Engineer: The target is the recombination protein NinB. Its site is mostly helical, with a short strand and loops alongside.

Target sequence: MANNKKHYIIDSLDKTKNVFKLAYLFATQLATNEAVEVIVRPAKAKRTLEQNSKMWAMLTDLSNQKQWVVNGVLQKITPTDWKDLLTASLHQEMRVAEGISGGIVLLGRRTSRMTVKEMSDLIELMHSFGAENGIKWSAREYDFIYWSEAA

Starting minibinder, 73 residues: MRRDLTPEERREVERVVAKARRMLRQLRKNGGGSPRARRAIRNLLLSELAQTRSPEVREVLAEALEEVRREFA

Co-folded model of the target and the binder:
Amino acid sequence: MANNKKHYIIDSLDKTKNVFKLAYLFATQLATNEAVEVIVRPAKAKRTLEQNSKMWAMLTDLSNQKQWVVNGVLQKITPTDWKDLLTASLHQEMRVAEGISGGIVLLGRRTSRMTVKEMSDLIELMHSFGAENGIKWSAREYDFIYWSEAA
Amino acid sequence: MRRDLTPEERREVERVVAKARRMLRQLRKNGGGSPRARRAIRNLLLSELAQTRSPEVREVLAEALEEVRREFA
Repeated sequence: MANNKKHYIIDSLDKTKNVFKLAYLFATQLATNEAVEVIVRPAKAKRTLEQNSKMWAMLTDLSNQKQWVVNGVLQKITPTDWKDLLTASLHQEMRVAEGISGGIVLLGRRTSRMTVKEMSDLIELMHSFGAENGIKWSAREYDFIYWSEAA
Repeated sequence: MRRDLTPEERREVERVVAKARRMLRQLRKNGGGSPRARRAIRNLLLSELAQTRSPEVREVLAEALEEVRREFA
């Protein structure tokens, strides 16, 4: 199982206990085999956090429902691989050169930060791609904003 | 100079072009379709097929997908 970093957000005071309960359970699970770092800091704007949570949920839906050819083999790729693939497509790093030089998908430069505009473009692209590929997007019905990402 | 595509290869290019048009229409319907997102559709479809198709098919497809992208500009 991939070792994930989880982000939990307290977006109102009345959620504090339940958020820490969820974080406690996850941290305790991780701590069985390794030291665990817990970071508490001011959150970014709520709109940005909600978009980021939506993005990762959509990337996870793609990972679970669509395979991709890597080194000639159709296989499941991770949500992070999907993010790299789709962001490379947005930035042109994988275009003609990749098709000419070997046919292998060259995942683009990893980006740890996305602008609001870039995130919006990515979400729009995923909606269009998913519609064409029959992807079922998850509903978010939790009161909490959180997500996991591979480090 | 590239060779002519076989009828089967031509049909595949046509199917991918039709897919691109559907994706571009969906992108526009969702209120977006920035130049970046439209270009990404071309790049994504090319990368999906690049490992398994001949250079002739890839070249024809790249040209056709670029033409489709420009139609939606």

Analyst: The structures are modeled, so every effect on binding is a prediction, not a measurement.

Engineer: Edited residues are always the binder's, and their partners the target's. Step 1 changes Ala37 to Asp and Ala50 to Asn, both in helix 2. Ala37 grazes Leu90, Asp121 and Leu125, while Ala50 rests on Gly103. What happens?

Analyst: The variant is far inferior to the start by the score, with no reliable pose. An aspartate beside two leucines and another acid is a plausible cause.

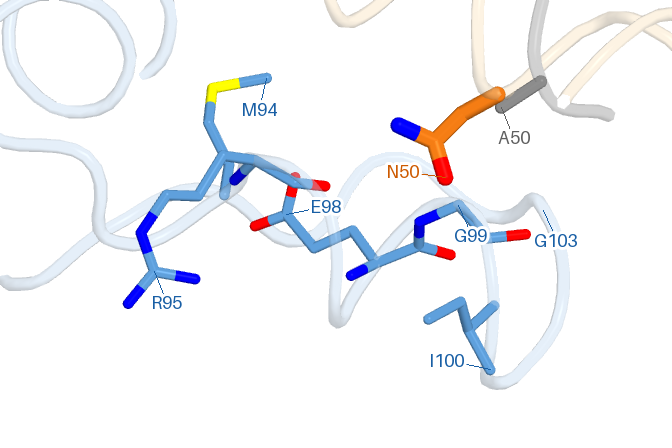
Ala50 to Asn is overlaid on the earlier pose, with the old side chain gray, the new orange, and target residues, including Glu98 and Gly103, blue. The close-ups each come from a single predicted structure, whose polar contacts are dashed; the text follows the consensus of the predictions, so the two can differ.

Engineer: Step 2 makes Met23 to Ser and Glu48 to Gln. Met23, in helix 1, lies against Phe129 and Glu132 and has a backbone hydrogen bond to Ser128. Glu48, in helix 2, contacts Trp68 and salt-bridges Lys66.

Analyst: Far inferior, and no placement is trustworthy. Serine probably gives up hydrophobic packing and glutamine a charge pair, but their effects cannot be separated.

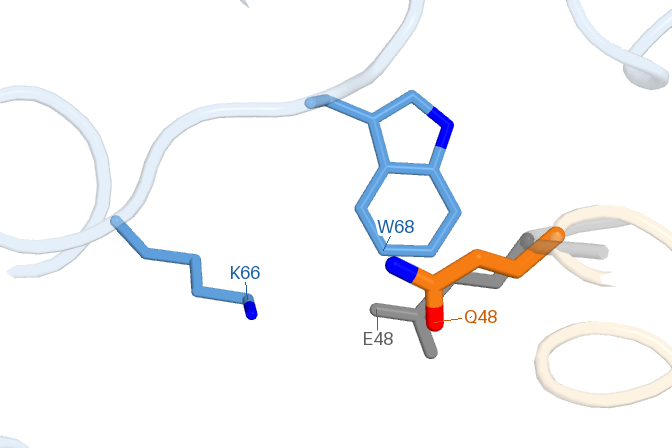
Glu48 to Gln appears with target Lys66 and Trp68.

Engineer: Step 3 tries Met23 to Ile at that Phe129 contact, plus Arg39 to Val in helix 2, where the arginine meets Gln92.

Analyst: This is far inferior too, without a dependable pose. Both replacements branch close to the backbone, which may cost reach and helix stability.

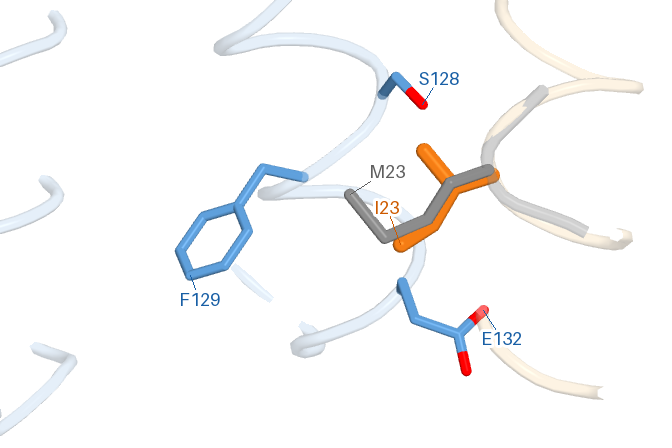
Met23 to Ile is overlaid on the earlier pose near target Ser128, Phe129 and Glu132.

Engineer: Step 4 pairs Met23 to Ile with Ser34 to Asp. Ser34, in the loop between the helices, hydrogen-bonds to Asp121.

Analyst: Again far inferior, with the placement uncertain. Aspartate could repel target Asp121, though the isoleucine may also be responsible.

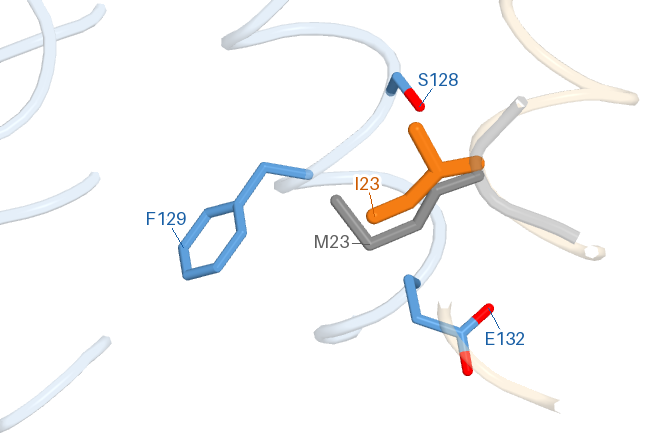
Target Ser128, Phe129 and Glu132 surround Met23 to Ile, overlaid on the earlier pose.

Engineer: Step 5 brings Gly32 to Arg in the loop and Arg42 to Tyr in helix 2. Gly32 has no stable partner, and Arg42 only brushes Gln92.

Analyst: The score is about level, so the start remains the running best. Arg32 makes a backbone hydrogen bond to Glu124, Tyr42 finds no lasting contact, and binder Arg36 adds packing against Asp121. The added contacts bring no evident benefit.

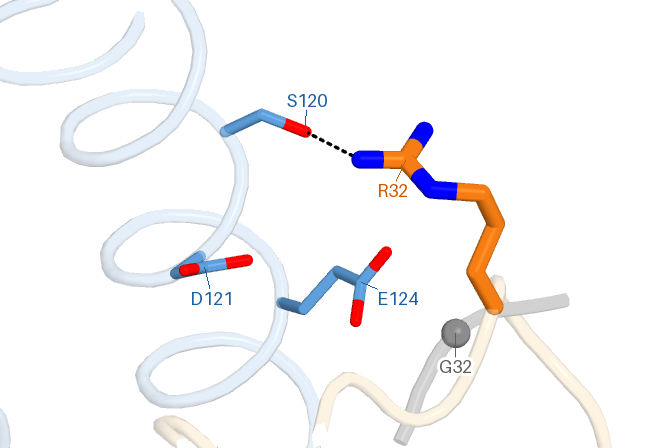
Gly32 to Arg is shown beside target Ser120, Asp121 and Glu124.

Engineer: Step 6 combines Ala40 to Glu with Arg42 to Leu. Ala40, in helix 2, nestles against Ser89, Leu90 and Leu125, whereas Arg42 is peripheral.

Analyst: The result is far inferior, and no convincing complex emerges. The likely problem is a large, charged group in a tight, leucine-lined space.

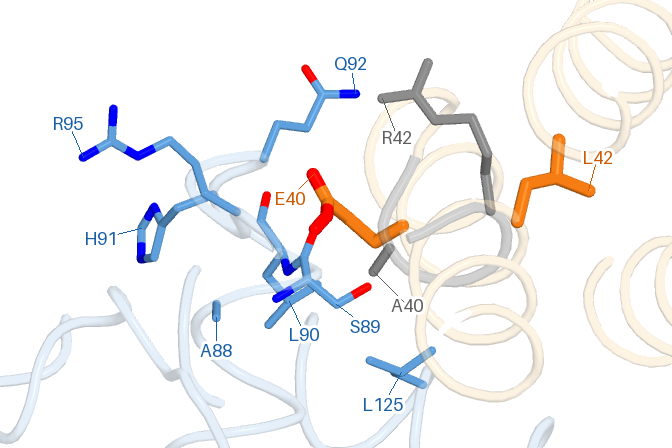
Ala40 to Glu and Arg42 to Leu appear with target Ser89, Leu90, Gln92 and Leu125.

Engineer: Step 7 makes Ser34 to Leu and Arg36 to Tyr. Both originals engage Asp121, Arg36 through a salt bridge from helix 2, where it also touches Leu90 and Glu118.

Analyst: By the score it is far inferior, and its pose is unresolved. Replacing two polar partners of target Asp121 may leave that acid poorly satisfied.

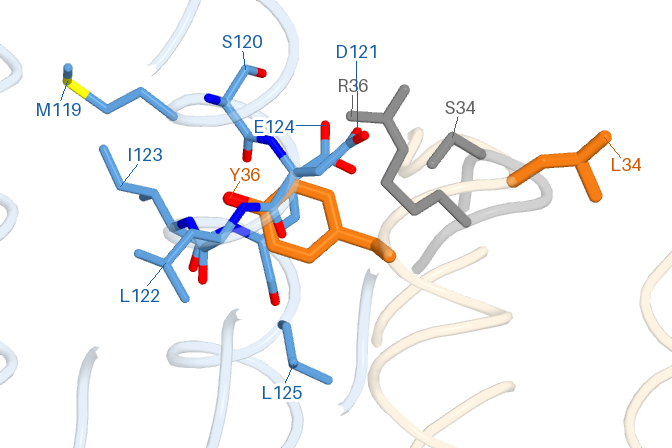
Ser34 to Leu and Arg36 to Tyr are overlaid on the earlier pose near target Asp121, Glu124 and Leu125.

Engineer: Step 8 puts Arg39 to Tyr at the Gln92 contact and Glu48 to Trp at the Lys66 and Trp68 contact. How does it fare?

Analyst: It is inferior. Tyr39 still meets Gln92, and Trp48 lies against Trp68 and Leu74. That packing perhaps fails to repay the lost Lys66 salt bridge.

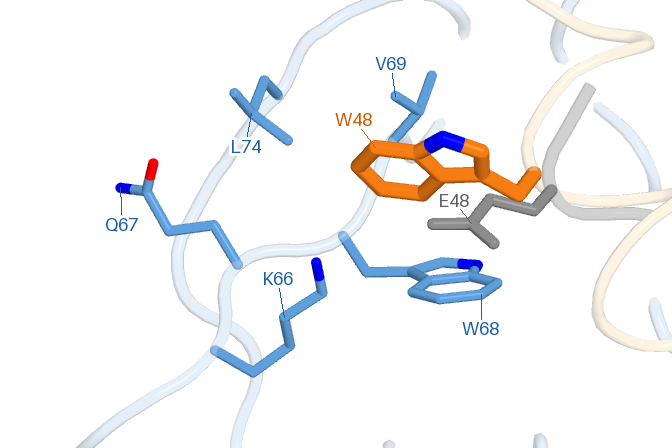
Glu48 to Trp is drawn with target Lys66, Trp68 and Leu74.

Engineer: Step 9 is Arg39 to Gln and Ala50 to Asn, at the Gln92 and Gly103 contacts respectively.

Analyst: Also inferior. Gln39 retains Gln92, while Asn50 leaves Gly103 and merely skims Glu98. The drop is milder than in step 1, which shares Asn50, suggesting that binder Asp37 does harm there.

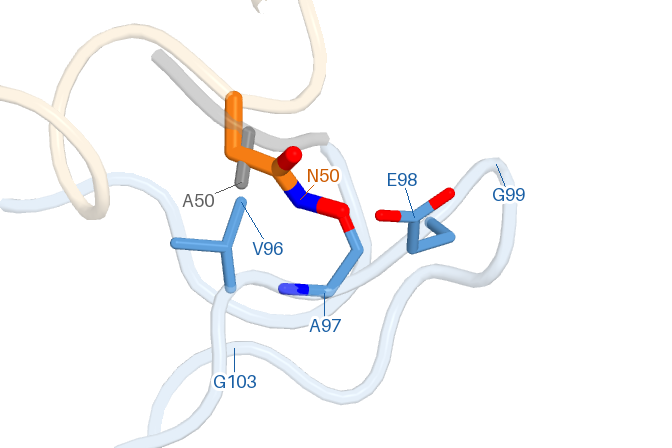
Ala50 to Asn is shown near target Glu98 and Gly103.

Engineer: Step 10 changes Asn30 to Arg and Ala40 to Gly. Asn30, in helix 1, hardly reaches His127, and Ala40 sits against Ser89, Leu90 and Leu125.

Analyst: This one is superior, and both edits enter the running best. Arg30 lies along Glu124 and His127, salt-bridging the first and hydrogen-bonding to the second. Gly40 only grazes the alanine's partners, and binder Arg36 gains packing on Asp121. Arginine's reach and charge probably drive the gain, though neither edit is tested alone.

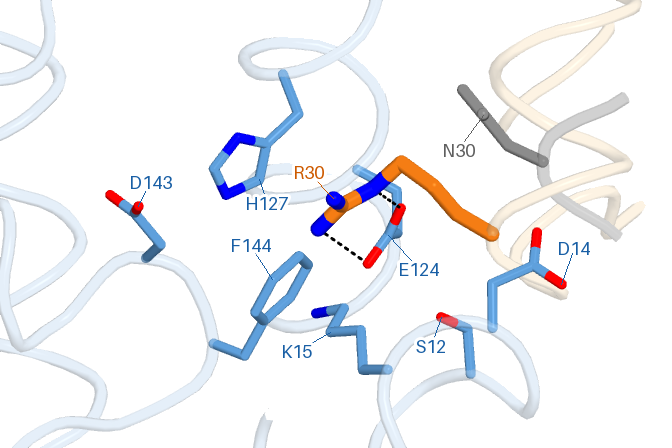
Asn30 to Arg appears with target Glu124 and His127.

Engineer: From that design, step 11 makes Leu27 to Phe in helix 1 and Ser47 to Thr in helix 2. Leu27 contacts Glu124, while Ser47 lightly touches Trp68, Leu85 and Ile104.

Analyst: It is far inferior to the running best. Phe27 meets Glu124 and Ser128, and Thr47 meets Trp68, but binder Arg30 loses its salt bridge and hydrogen bond. The ring may crowd that arginine.

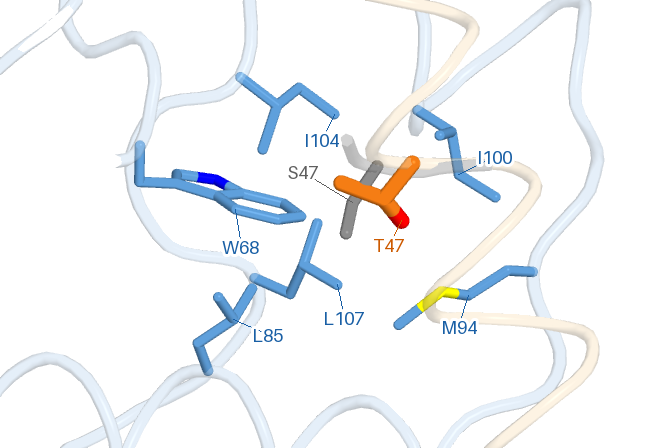
Ser47 to Thr is drawn among target Trp68, Leu85 and Ile104.

Engineer: Step 12 tries Arg28 to Lys and Ser34 to His. Arg28, in helix 1, brushes Asp14, and Ser34 bonds to Asp121.

Analyst: The pair proves inferior. Lys28 has no stable partner, while His34 keeps the hydrogen bond and adds Glu124. The pose shifts, possibly to fit histidine's bulk: binder Arg36 leaves Leu90, and binder Arg30 nears the like charge of target Lys54.

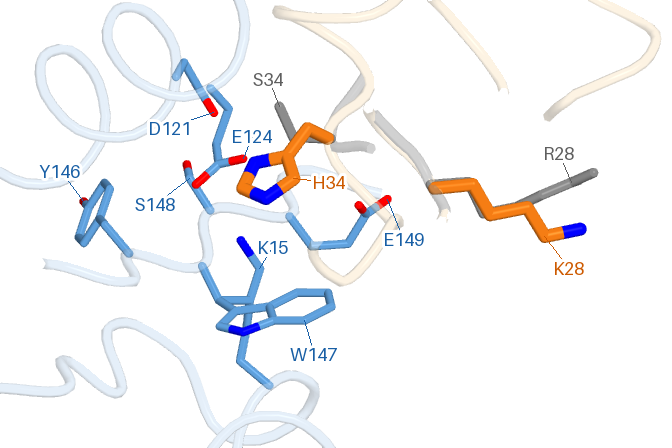
Ser34 to His and Arg28 to Lys appear with target Lys15, Asp121 and Glu124, the old binder overlaid on the new pose.

Engineer: Step 13 makes Arg30 to Thr and Arg36 to Asp. These arginines salt-bridge Glu124 and Asp121, respectively.

Analyst: Inferior by the score. Thr30 holds no contact, and Asp36 pairs with Lys117 but sits near Asp121. Binder Asn43 also loses a hydrogen bond to the Gln92 backbone. This acidic patch seems to prefer positive partners.

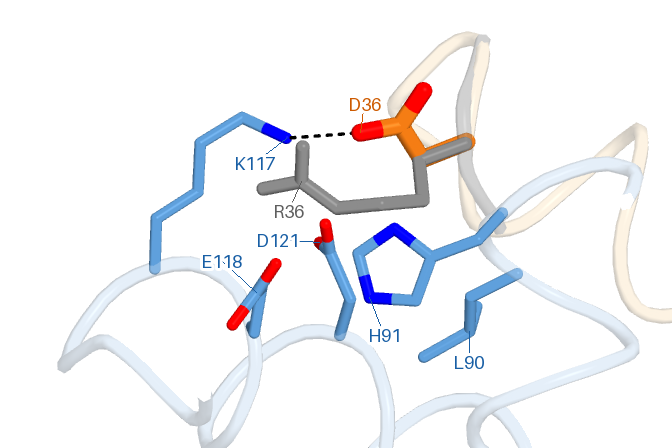
Arg36 to Asp is shown with target Lys117, Glu118 and Asp121.

Engineer: Step 14 is Arg22 to Lys and Arg39 to Glu. Arg22, in helix 1, salt-bridges Glu132. In the running best, Arg39 salt-bridges Glu93 and hydrogen-bonds to the Leu90 backbone.

Analyst: That comes out far inferior. Lys22 still touches Glu132 and Glu39 hydrogen-bonds to Gln92, but both salt bridges vanish, the likeliest cause. Binder Arg36 and Asn43 lose contacts too, although binder Gln26 gains a hydrogen bond to Glu132.

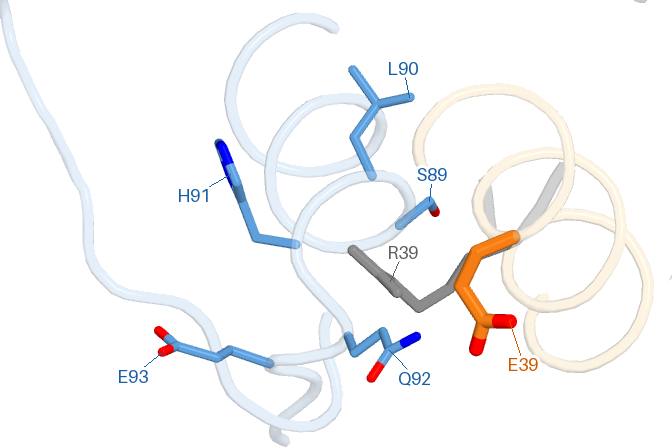
Arg39 to Glu appears beside target Leu90, Gln92 and Glu93.

Engineer: Step 15 changes Gln26 to Phe in helix 1 and Gly32 to Ala in the loop. Gln26 just grazes Ser128, as Gly32 does Ser12 and Glu124.

Analyst: The variant is superior and becomes the running best. Phe26 covers His127, Ser128 and Ala131, and Ala32 rests on Glu124. Their added packing plausibly outweighs two lost hydrogen bonds, from binder Arg30 to His127 and binder Asn43 to the Gln92 backbone.

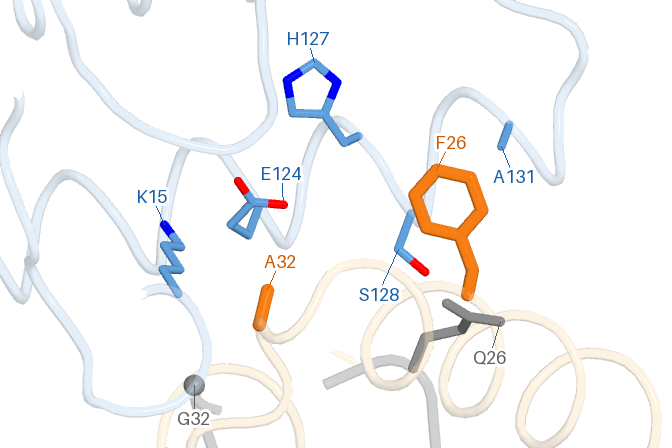
Gln26 to Phe and Gly32 to Ala are drawn with target Glu124, His127, Ser128 and Ala131.

Engineer: Step 16 makes Arg22 to Asn and Gln51 to Asp. Arg22 pairs with Glu132, and Gln51, in the loop after helix 2, hydrogen-bonds to the backbone of Val69, Asn71 and Gly72.

Analyst: It is far inferior, with no credible pose. Asparagine lacks arginine's charge, and aspartate cannot donate hydrogen bonds as glutamine does, so both attachments probably suffer.

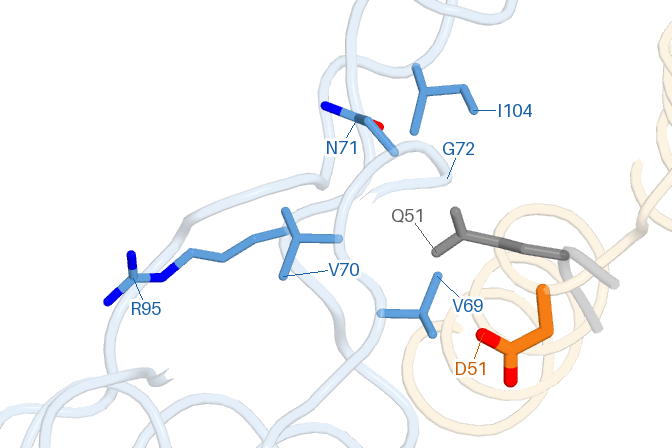
Gln51 to Asp is shown near target Val69, Asn71 and Gly72.

Engineer: Which design is best overall?

Analyst: The one from step 15, carrying Gln26 to Phe, Asn30 to Arg, Gly32 to Ala and Ala40 to Gly. It is far superior to the start by the score, and its interface is predicted with confidence.

Final sequence: MRRDLTPEERREVERVVAKARRMLRFLRKRGAGSPRARRGIRNLLLSELAQTRSPEVREVLAEALEEVRREFA

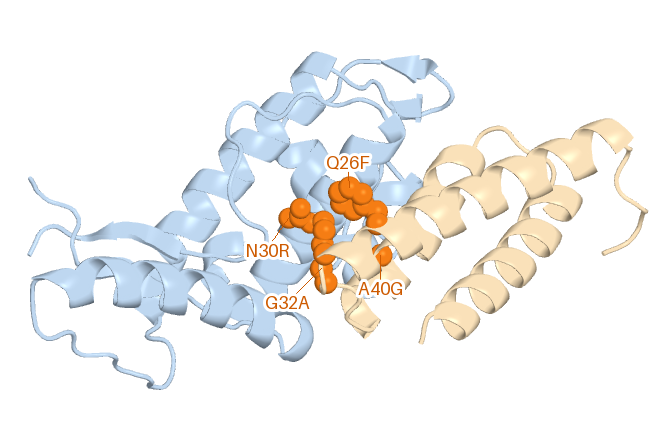
The final complex shows the target in pale blue, the binder in pale orange, and side chains that differ from the start as orange spheres.

Engineer: So what does this target want from a binder?

Analyst: The predictions favor arginines at binder positions 22, 30 and 36, facing target Glu132, Glu124 and Asp121. They favor hydrophobic packing as well: binder Met23 on Phe129, Phe26 across His127 and Ala131, and the unedited Leu44 among Trp68, Leu85, Leu86 and Phe129. Binder Ser34, Arg39, Asn43 and Gln51 supply hydrogen bonds, Glu48 pairs with target Lys66, and positions 32 and 40 are small in the best design.

Because the edits come in pairs, individual blame is inferred. Still, the predictions disfavor acids at binder positions 34, 36, 37, 39, 40 and 51, extra bulk at 27 or 34, replacing Met23, and trading a salt bridge for more packing.